The target is the iron-sulfur cluster assembly protein CyaY.

Target sequence: MKINESDFNHLVDATLEWVENYLDERDVDIDYETSAGILTLEFENGSKLIINRQAPVSQLWLAARSGGFHFDYDDEQKQWRWDKDGTTFCHILNQVCLEQGAFSSSDIDFCQE

Starting minibinder sequence: MTAKEKIVKEVQDQLEIYLLHAIDANDVQDDLQEFIAKGLTGNVEQLIKLITKLKIALGNVAASSKKVEEVLDRAIKVLKEAGQ

A model of the two together, with the target as the first chain:
């Protein structure tokens, strides 16, 4: 069963806010800006990544230099999972932050609960 | 920051955003082509999902490309004035 649009938007908003809070709680060289529900990260080298939603397909979306990642929500485990192989959003976010933010992002582990 | 430094930064920012959308559109296009090549188009629900994602991705490329053109026009004006 597909989650309804209101629940989907709340899950995405909570995810974006969680990323923002994570970055705020750590003294890392990653700037961020949220505008119109789109979260953009900027690394020291000027590269960016975008975290957004694609409501028509009920997916969280991450656009990075390495590719576009689209995530379906796993309501049983309360996690966003990459639609290609099920890798969680936090693992993909760790990977792309390491690749784009190299050395300046060594203390980041979004999967730490 | 000088007017030149500021406009160069804006150009770099908008080009980066465009690049991210272009990379995403390429990935979505590859996914659709692979789905077709595997003979899976009988799964209409998944085919509609892939086409929808491609439509969204191409719309983002178009919007970001238009923004880059606007910033480049302003950059040319700023740089011509700075070269006086």
């Amino acid at each position: 069963m597909k989650i309804n649009e209101s629940d989907f938007n709340h899950l995405v908003d909570a995810t974006l806010e969680w990323v923002e809070n994570y970055l705020d709680e750590r003294d890392v060289d990653i700037d961020y800006e949220t505008s119109a529900g789109i979260l953009t990260l900027e690394f020291e080298n000027g590269s960016k990544l975008i975290i957004n939603r694609q409501a028509p397909v009920s997916q969280l979306w991450l656009a990075a230099r390495s590719g576009g990642f689209h995530f379906d929500y796993d309501d049983e485990q309360k996690q966003w999972r990459w639609d290609k192989d099920g890798t969680t959003f936090c693992h993909i976010l760790n990977q792309v932050c390491l690749e784009q933010g190299a050395f300046s992002s060594s203390d980041i582990d979004f999967c730490q609960e | 920051m000088t007017a030149k430094e500021k406009i160069v930064k804006e150009v770099q920012d908008q080009l980066e955003i465009y690049l991210l959308h272009a990379i995403d559109a390429n990935d979505v296009q590859d996914d659709l082509q692979e789905f077709i090549a595997k003979g899976l188009t009988g799964n209409v629900e998944q085919l509609i999902k892939l086409i929808t994602k491609l439509k969204i991705a191409l719309g983002n490329v178009a919007a970001s490309s238009k923004k880059v053109e606007e910033v480049l026009d302003r950059a040319i004006k700023v740089l011509k004035e700075a070269g006086q």

All structures and binding outcomes here come from computation, not measurement.

Trial 1 mutates binder Asp13 to Lys, Leu20 to Ile, Ile23 to Val and Lys49 to Gly. The old residues' target partners include Lys48, Ile50, Arg65 and Asp72, respectively. Should we expect binding to stay intact or change?

Result: It is predicted to stay about the same, so the starting design remains the reference, the design to beat. Binder Ile20 and Val23 touch less of the target and Gly49 loses contact, but a salt bridge from Lys13 to target Glu33 may compensate.

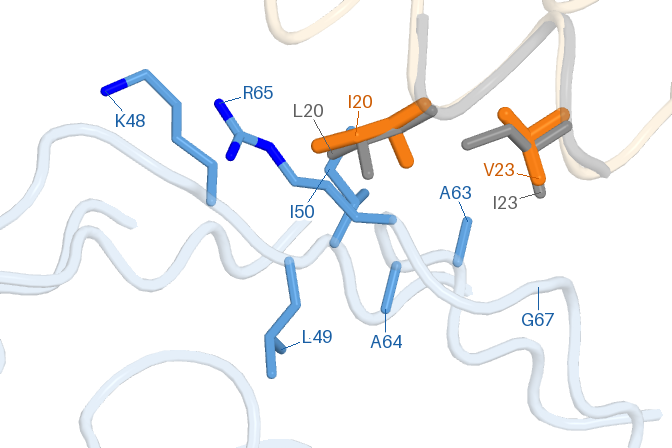
Leu20 to Ile and Ile23 to Val near target Lys48 and Arg65, with old side chains gray, new ones orange and target residues blue. Each close-up shows one of several predicted models, with close polar atoms joined by dashes; some don't hold up in repeat predictions, and the text doesn't count them.

Trial 2 mutates Asp13 to Thr, Ile17 to Ala and Leu20 to Phe. Asp13 pairs with target Lys48, Ile17 grazes it, and Leu20 rests on target strand residues 48 to 50, Ala63 and Ala64, plus Arg65. Does the binder become less sticky?

Result: Yes, it is predicted to be far less sticky, with no reliable bound arrangement. Phenylalanine may be too bulky to lie against these strands, though it is not tested alone.

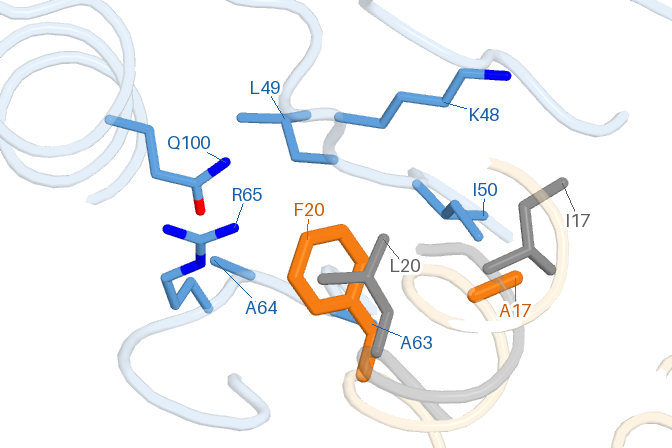
Leu20 to Phe and Ile17 to Ala near target Lys48, Ile50 and Ala63.

Trial 3 mutates only Glu16 to Arg. The glutamate touches target Ser47, hydrogen-bonds to the backbone of target Lys48 and forms a salt bridge with target Arg65. Is this variant worse at binding than the reference?

Result: Yes, far worse in the prediction, and its placement is uncertain. Reversing the charge probably turns attraction to target Arg65 into repulsion.

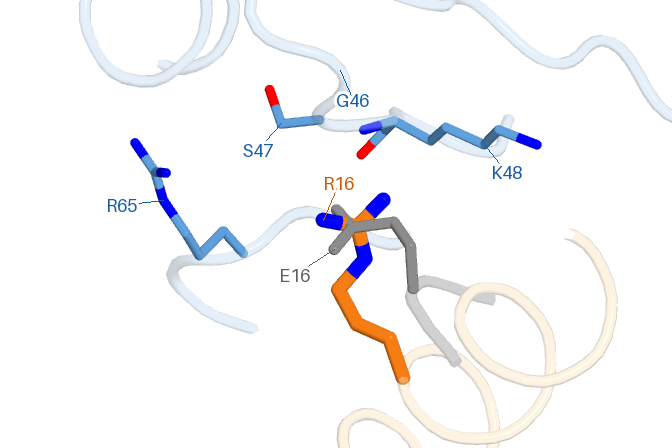
Glu16 to Arg near target Ser47, Lys48 and Arg65.

Trial 4 mutates Lys9 to Ser, Leu20 to Phe and Asn60 to Asp. Lys9 pairs with target Glu42, Leu20 covers the strands, and Asn60 skims target Trp61. What is the expected effect on binding?

Result: Binding is expected to diminish sharply, and no dependable complex emerges. A second setback involving Phe20 supports the suspicion of crowding, although removing the Lys9 salt bridge could also matter.

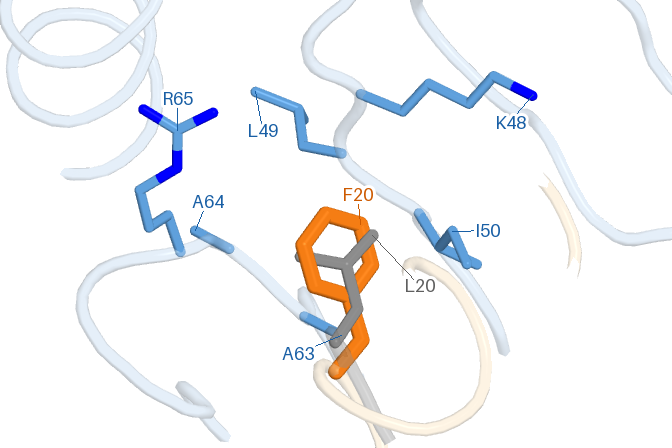
Leu20 to Phe against target Ile50, Ala63 and Ala64.

Trial 5 mutates Leu19 to Arg, Gln33 to Lys and Lys49 to Arg. Leu19 leans on target Arg65, Gln33 has no lasting contact, and Lys49, on the second helix, meets target Val57, Gln59 and Asp72. Do these mutations improve complementarity?

Result: Yes, predicted binding improves, and all three enter the reference. Arg49 keeps the contact with target Val57 and the salt bridge to Asp72, which its broad charged group may suit. Lys33 makes no steady contact, and Arg19 sits against the like-charged target Arg65, so the source of the gain is unclear.

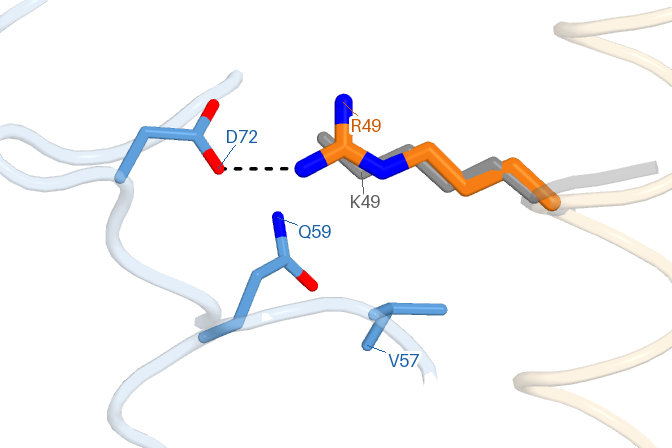
Lys49 to Arg near target Val57, Gln59 and Asp72.

Trial 6 mutates Arg19 to Asp, Ile23 to Trp, Asp27 to Asn and Thr52 to Tyr. Arg19 touches target Arg65, Ile23 spans target Arg65 and Gly67, Asp27 hydrogen-bonds to the target's Gly68 backbone, and Thr52 meets target Val57. Should binding hold steady or change?

Result: It is predicted to change greatly for the worse. Trp23 and Tyr52 still reach the target, but Asp19 forms no salt bridge and Asn27 lacks the hydrogen bond. A looser fit along the target's glycines may contribute.

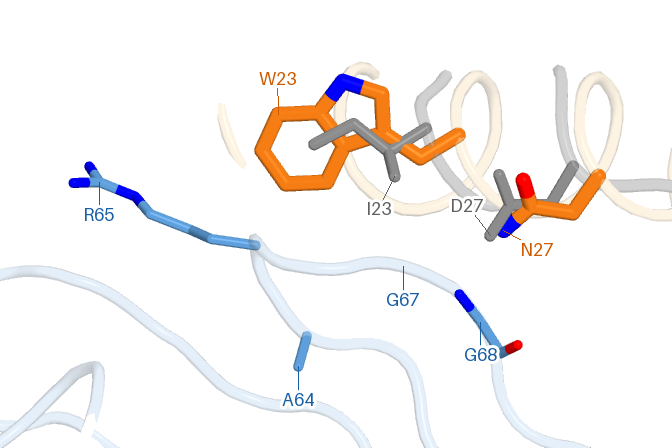
Ile23 to Trp and Asp27 to Asn near target Arg65, Gly67 and Gly68.

Trial 7 mutates His21 to Tyr, replacing a ring that lies against target Trp61. Does the binder lose stickiness?

Result: Yes, it is modelled as less sticky. Tyr21 touches both Trp61 and Ile50 on the target, so the contacts do not explain the decline.

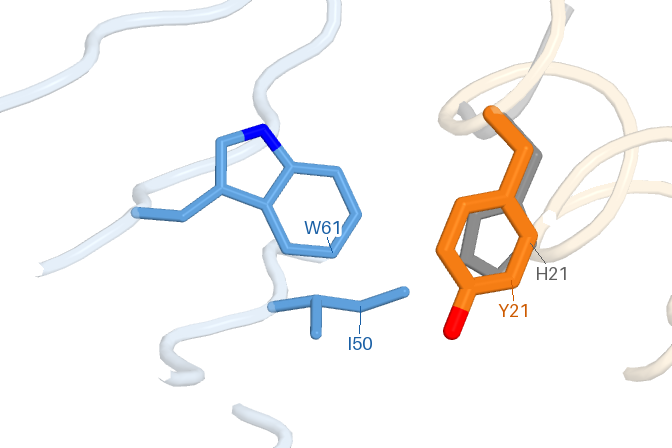
His21 to Tyr beside target Ile50 and Trp61.

Trial 8 mutates Asp13 to Glu, Glu16 to Asp and Ile17 to Trp. All three old residues touch target Lys48, and Glu16 also pairs with target Arg65. Does the variant bind less well than the reference?

Result: Yes, predicted binding is far weaker. Trp17 reaches target Thr40 and Ile50, but binder positions 9, 13 and 16 lose their salt bridges. With charges unchanged, the acids' altered lengths or tryptophan's bulk are plausible causes.

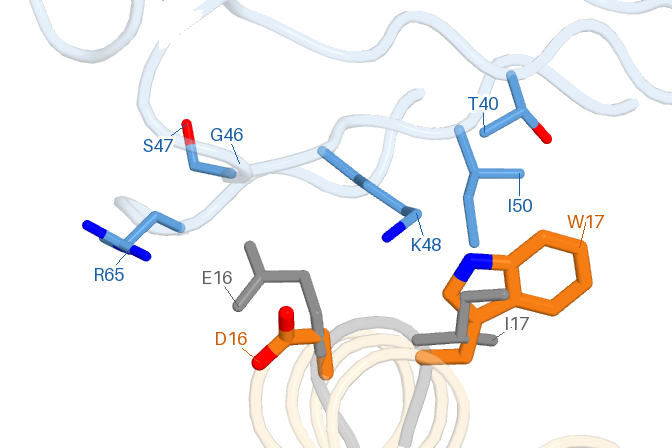
Glu16 to Asp and Ile17 to Trp near target Thr40, Lys48, Ile50 and Arg65.

Trial 9 mutates Asp13 to Thr, Glu16 to Gln and Ile23 to Leu. The acids pair with target Lys48 and Arg65, respectively, while Ile23 contacts target Arg65 and Gly67. What effect on binding is expected?

Result: A large loss is expected, and the binder cannot be placed with confidence. Neutralizing both acids probably removes much of the attraction to this positive patch.

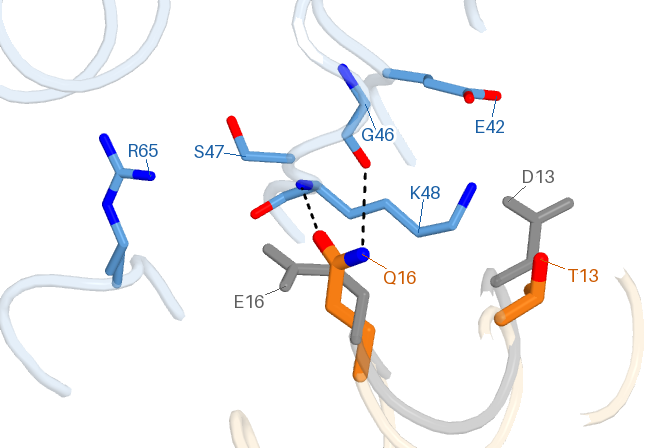
Glu16 to Gln and Asp13 to Thr near target Glu42, Lys48 and Arg65.

Trial 10 mutates Asp13 to Glu, Arg19 to Tyr, Ile23 to Val and Val28 to Phe. Asp13 pairs with target Lys48, Arg19 and Ile23 touch target Arg65, and Val28 brushes target His70. Does the interface fit better?

Result: No, computed binding worsens greatly. The added aromatic rings may crowd the interface, but without a trustworthy bound structure the cause stays open.

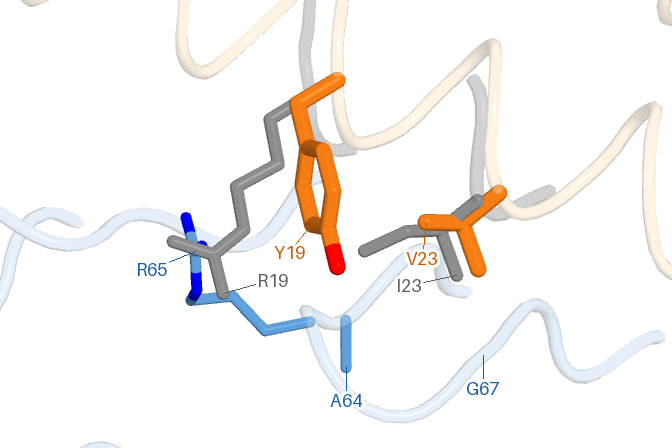
Ile23 to Val and Arg19 to Tyr near target Arg65 and Gly67.

Trial 11 mutates Asp31 to Gln. The aspartate forms a salt bridge with target Lys84. Should we expect this to preserve binding or alter it?

Result: It alters predicted binding for the worse. Gln31 finds no stable partner on the target, suggesting that the negative charge is useful here.

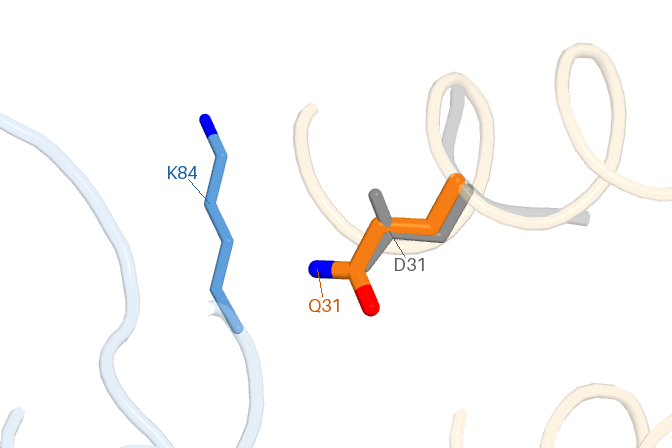
Asp31 to Gln beside target Lys84.

Trial 12 mutates Leu20 to Thr. The leucine spreads across target residues 48 to 50 and 63 to 65. Does the binder become less sticky toward CyaY?

Result: No, it is predicted to be stickier, and Thr20 joins the reference. Threonine retains target Ile50, Ala63 and Ala64, while binder His21 moves onto target Ile50 and binder Asp24 gains target Ala63. The smaller side chain may let the helix settle differently, even though binder Glu16 loses its hydrogen bond to the target backbone.

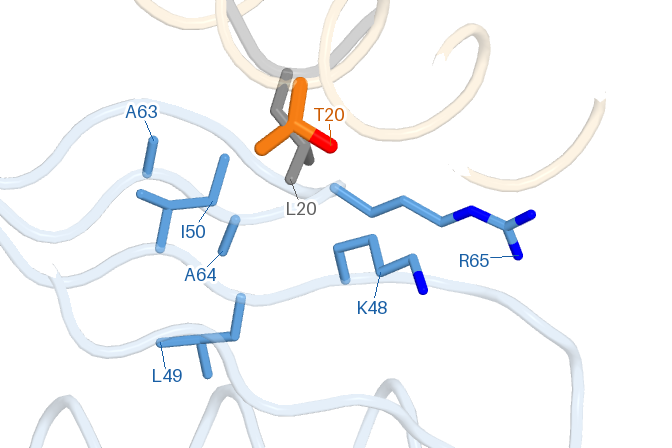
Leu20 to Thr against target Ile50, Ala63 and Ala64.

Trial 13 mutates Arg19 to Leu, Thr20 to Leu and Asp27 to Asn. Arg19 lies near target Arg65, Thr20 sits on the strands, and Asp27 bonds to the target's Gly68 backbone. Is the variant a poorer binder than the reference?

Result: Yes, it is predicted to be poorer. Both leucines recover their original contacts and Asn27 keeps the hydrogen bond. Undoing earlier mutations or removing the charge at position 27 could be responsible.

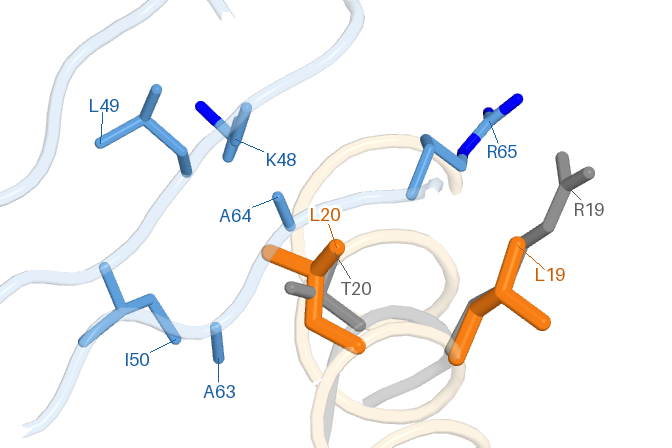
Thr20 to Leu and Arg19 to Leu near target Lys48, Ile50 and Arg65.

Trial 14 mutates Asp24 to Tyr, Arg49 to Lys and Ala57 to Gly. Asp24 hydrogen-bonds to target His70 and, like binder Ala57, touches target Trp61. Arg49 bonds to target Asp72 and the Val57 backbone. How is binding expected to respond?

Result: It is expected to fall steeply, with no convincing docked structure. Tyrosine may not fit where the small aspartate sits, and glycine may loosen the second helix.

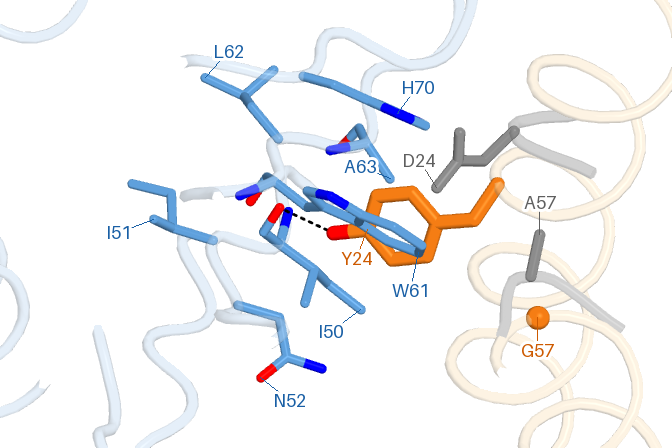
Asp24 to Tyr and Ala57 to Gly near target Trp61, Ala63 and His70.

Trial 15 mutates Arg49 to Trp, Lys53 to Leu and Ile56 to Lys. Arg49 and Lys53 pair with target Asp72 and Asp83, while Ile56 nestles against target Gln54, Pro56, Val57 and Trp61. Does complementarity improve?

Result: No, modelled binding is much worse, and the bound position is unresolved. The likely cost is losing the second helix's salt bridges while pushing a charge onto a largely nonpolar patch.

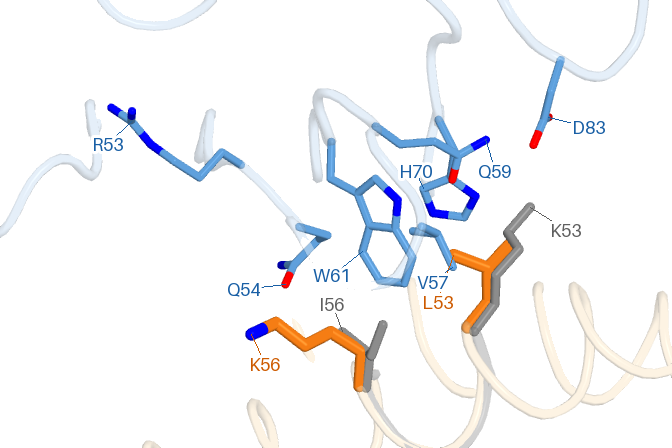
Lys53 to Leu and Ile56 to Lys, overlaid on the reference pose, near target Val57, Trp61 and Asp83.

Trial 16 mutates Glu16 to Val, Asp24 to Glu and Lys53 to Thr. The old residues' polar partners on the target include Arg65, His70 and Asp83, respectively. Is binding likely to remain intact or shift?

Result: It shifts far downward in the prediction. Val16 loses contact, Thr53 keeps only target Trp61, and Glu24 hydrogen-bonds to target Asn52 and Gln54 instead of His70. Lost salt bridges and a redirected side chain at position 24 may both contribute.

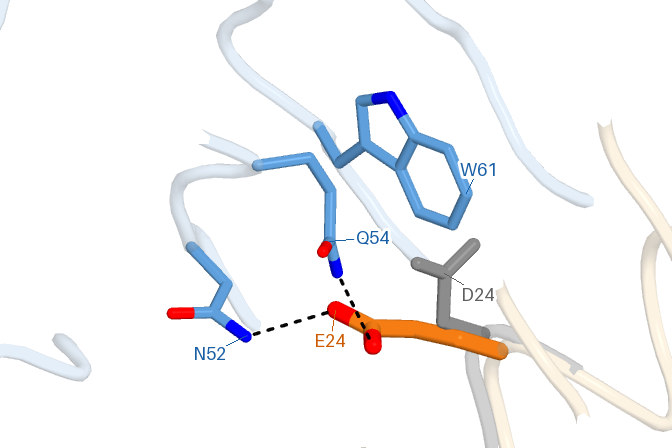
Asp24 to Glu near target Asn52, Gln54 and Trp61, with the old binder overlaid on the new pose.

Trial 17 mutates Asp27 to Val. The aspartate hydrogen-bonds to the backbone of target Gly68. Does this variant bind worse than the reference?

Result: Yes, it is predicted to bind far worse. Val27 touches target Gly68 and His70, but its side chain cannot hydrogen-bond, and nonpolar contact appears to be a poor substitute.

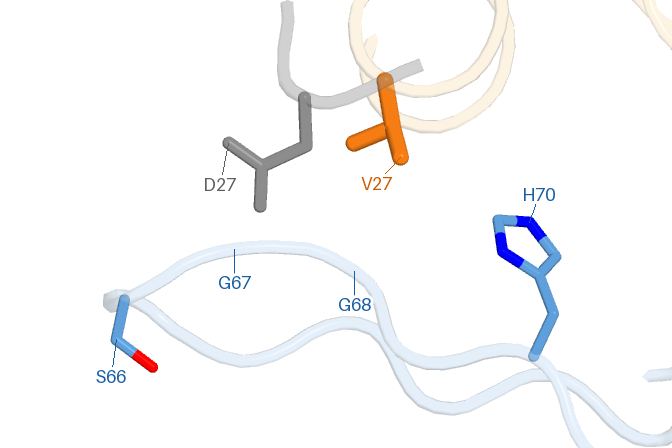
Asp27 to Val near target Gly68 and His70.

Trial 18 mutates Thr20 to Leu, His21 to Tyr, Asp24 to Asn and Leu50 to Asn. Thr20 and His21 touch target Ile50, Asp24 bonds to target His70, and binder Leu50 has no persistent target contact. Is the binder now less sticky?

Result: No, it is predicted to be stickier and becomes the reference. Leu20 regains its broad contact, Tyr21 rests on target Ile50, Asn24 keeps the bond to target His70, and Asn50 stays off the interface. Binder Glu16 again bonds to the target backbone. Leu20 and Tyr21 each fare worse in earlier single comparisons, so the gain may come from the asparagines or from the combination.

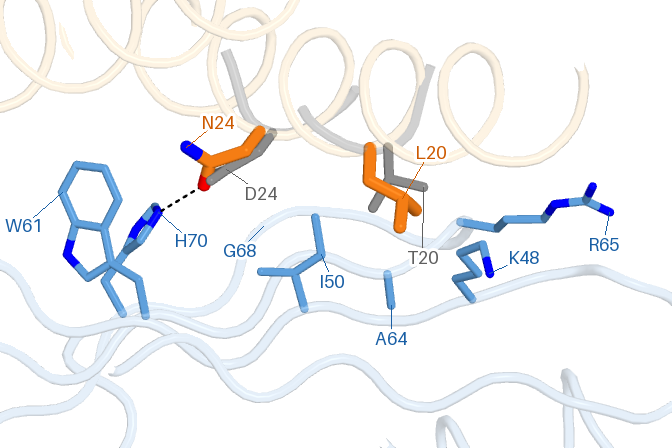
Thr20 to Leu and Asp24 to Asn near target Ile50, Trp61 and His70.

This design is the best overall, with predicted binding far better than at the start. It carries Leu19 to Arg, His21 to Tyr, Asp24 to Asn, Gln33 to Lys, Lys49 to Arg and Leu50 to Asn.

Final sequence: MTAKEKIVKEVQDQLEIYRLYAINANDVQDDLKEFIAKGLTGNVEQLIRNITKLKIALGNVAASSKKVEEVLDRAIKVLKEAGQ

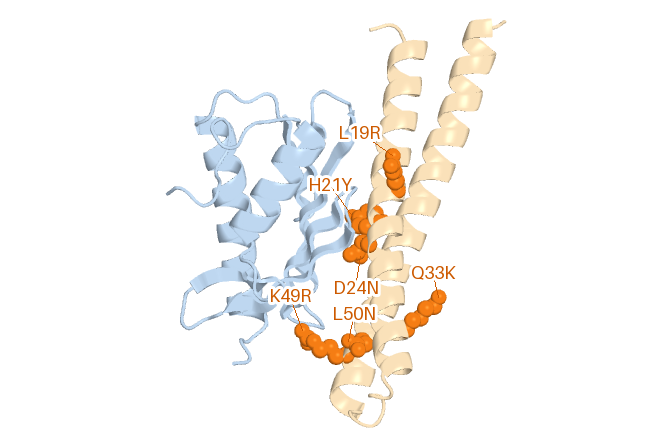
The final complex, with the target pale blue, the binder pale orange and side chains that differ from the start as orange spheres.

On the binder's first helix, the predictions favor glutamate at 16 for target Lys48 and Arg65, and a hydrogen-bonding aspartate at 27 for the target's Gly68 backbone. Between them, position 20 suits leucine or threonine against the strands, depending on its neighbors, and position 24 suits a short polar residue, aspartate or asparagine, facing target His70. Binder Lys9 and Asp13 add salt bridges, though one comparable variant manages without those pairings. Asp31 is preferred to glutamine, although its salt bridge is absent from the final interface.

On the second helix, the predictions favor positive side chains at 49 and 53 for target Asp72 and Asp83, and nonpolar ones at 56 and 57 beside target Trp61, though this evidence comes only from combined mutations. They disfavor arginine at 16 and valine at 27, each tested alone. Every other replacement of Glu16 also accompanies a large predicted loss, as do bulky aromatic rings at 17, 20, 23 and 24.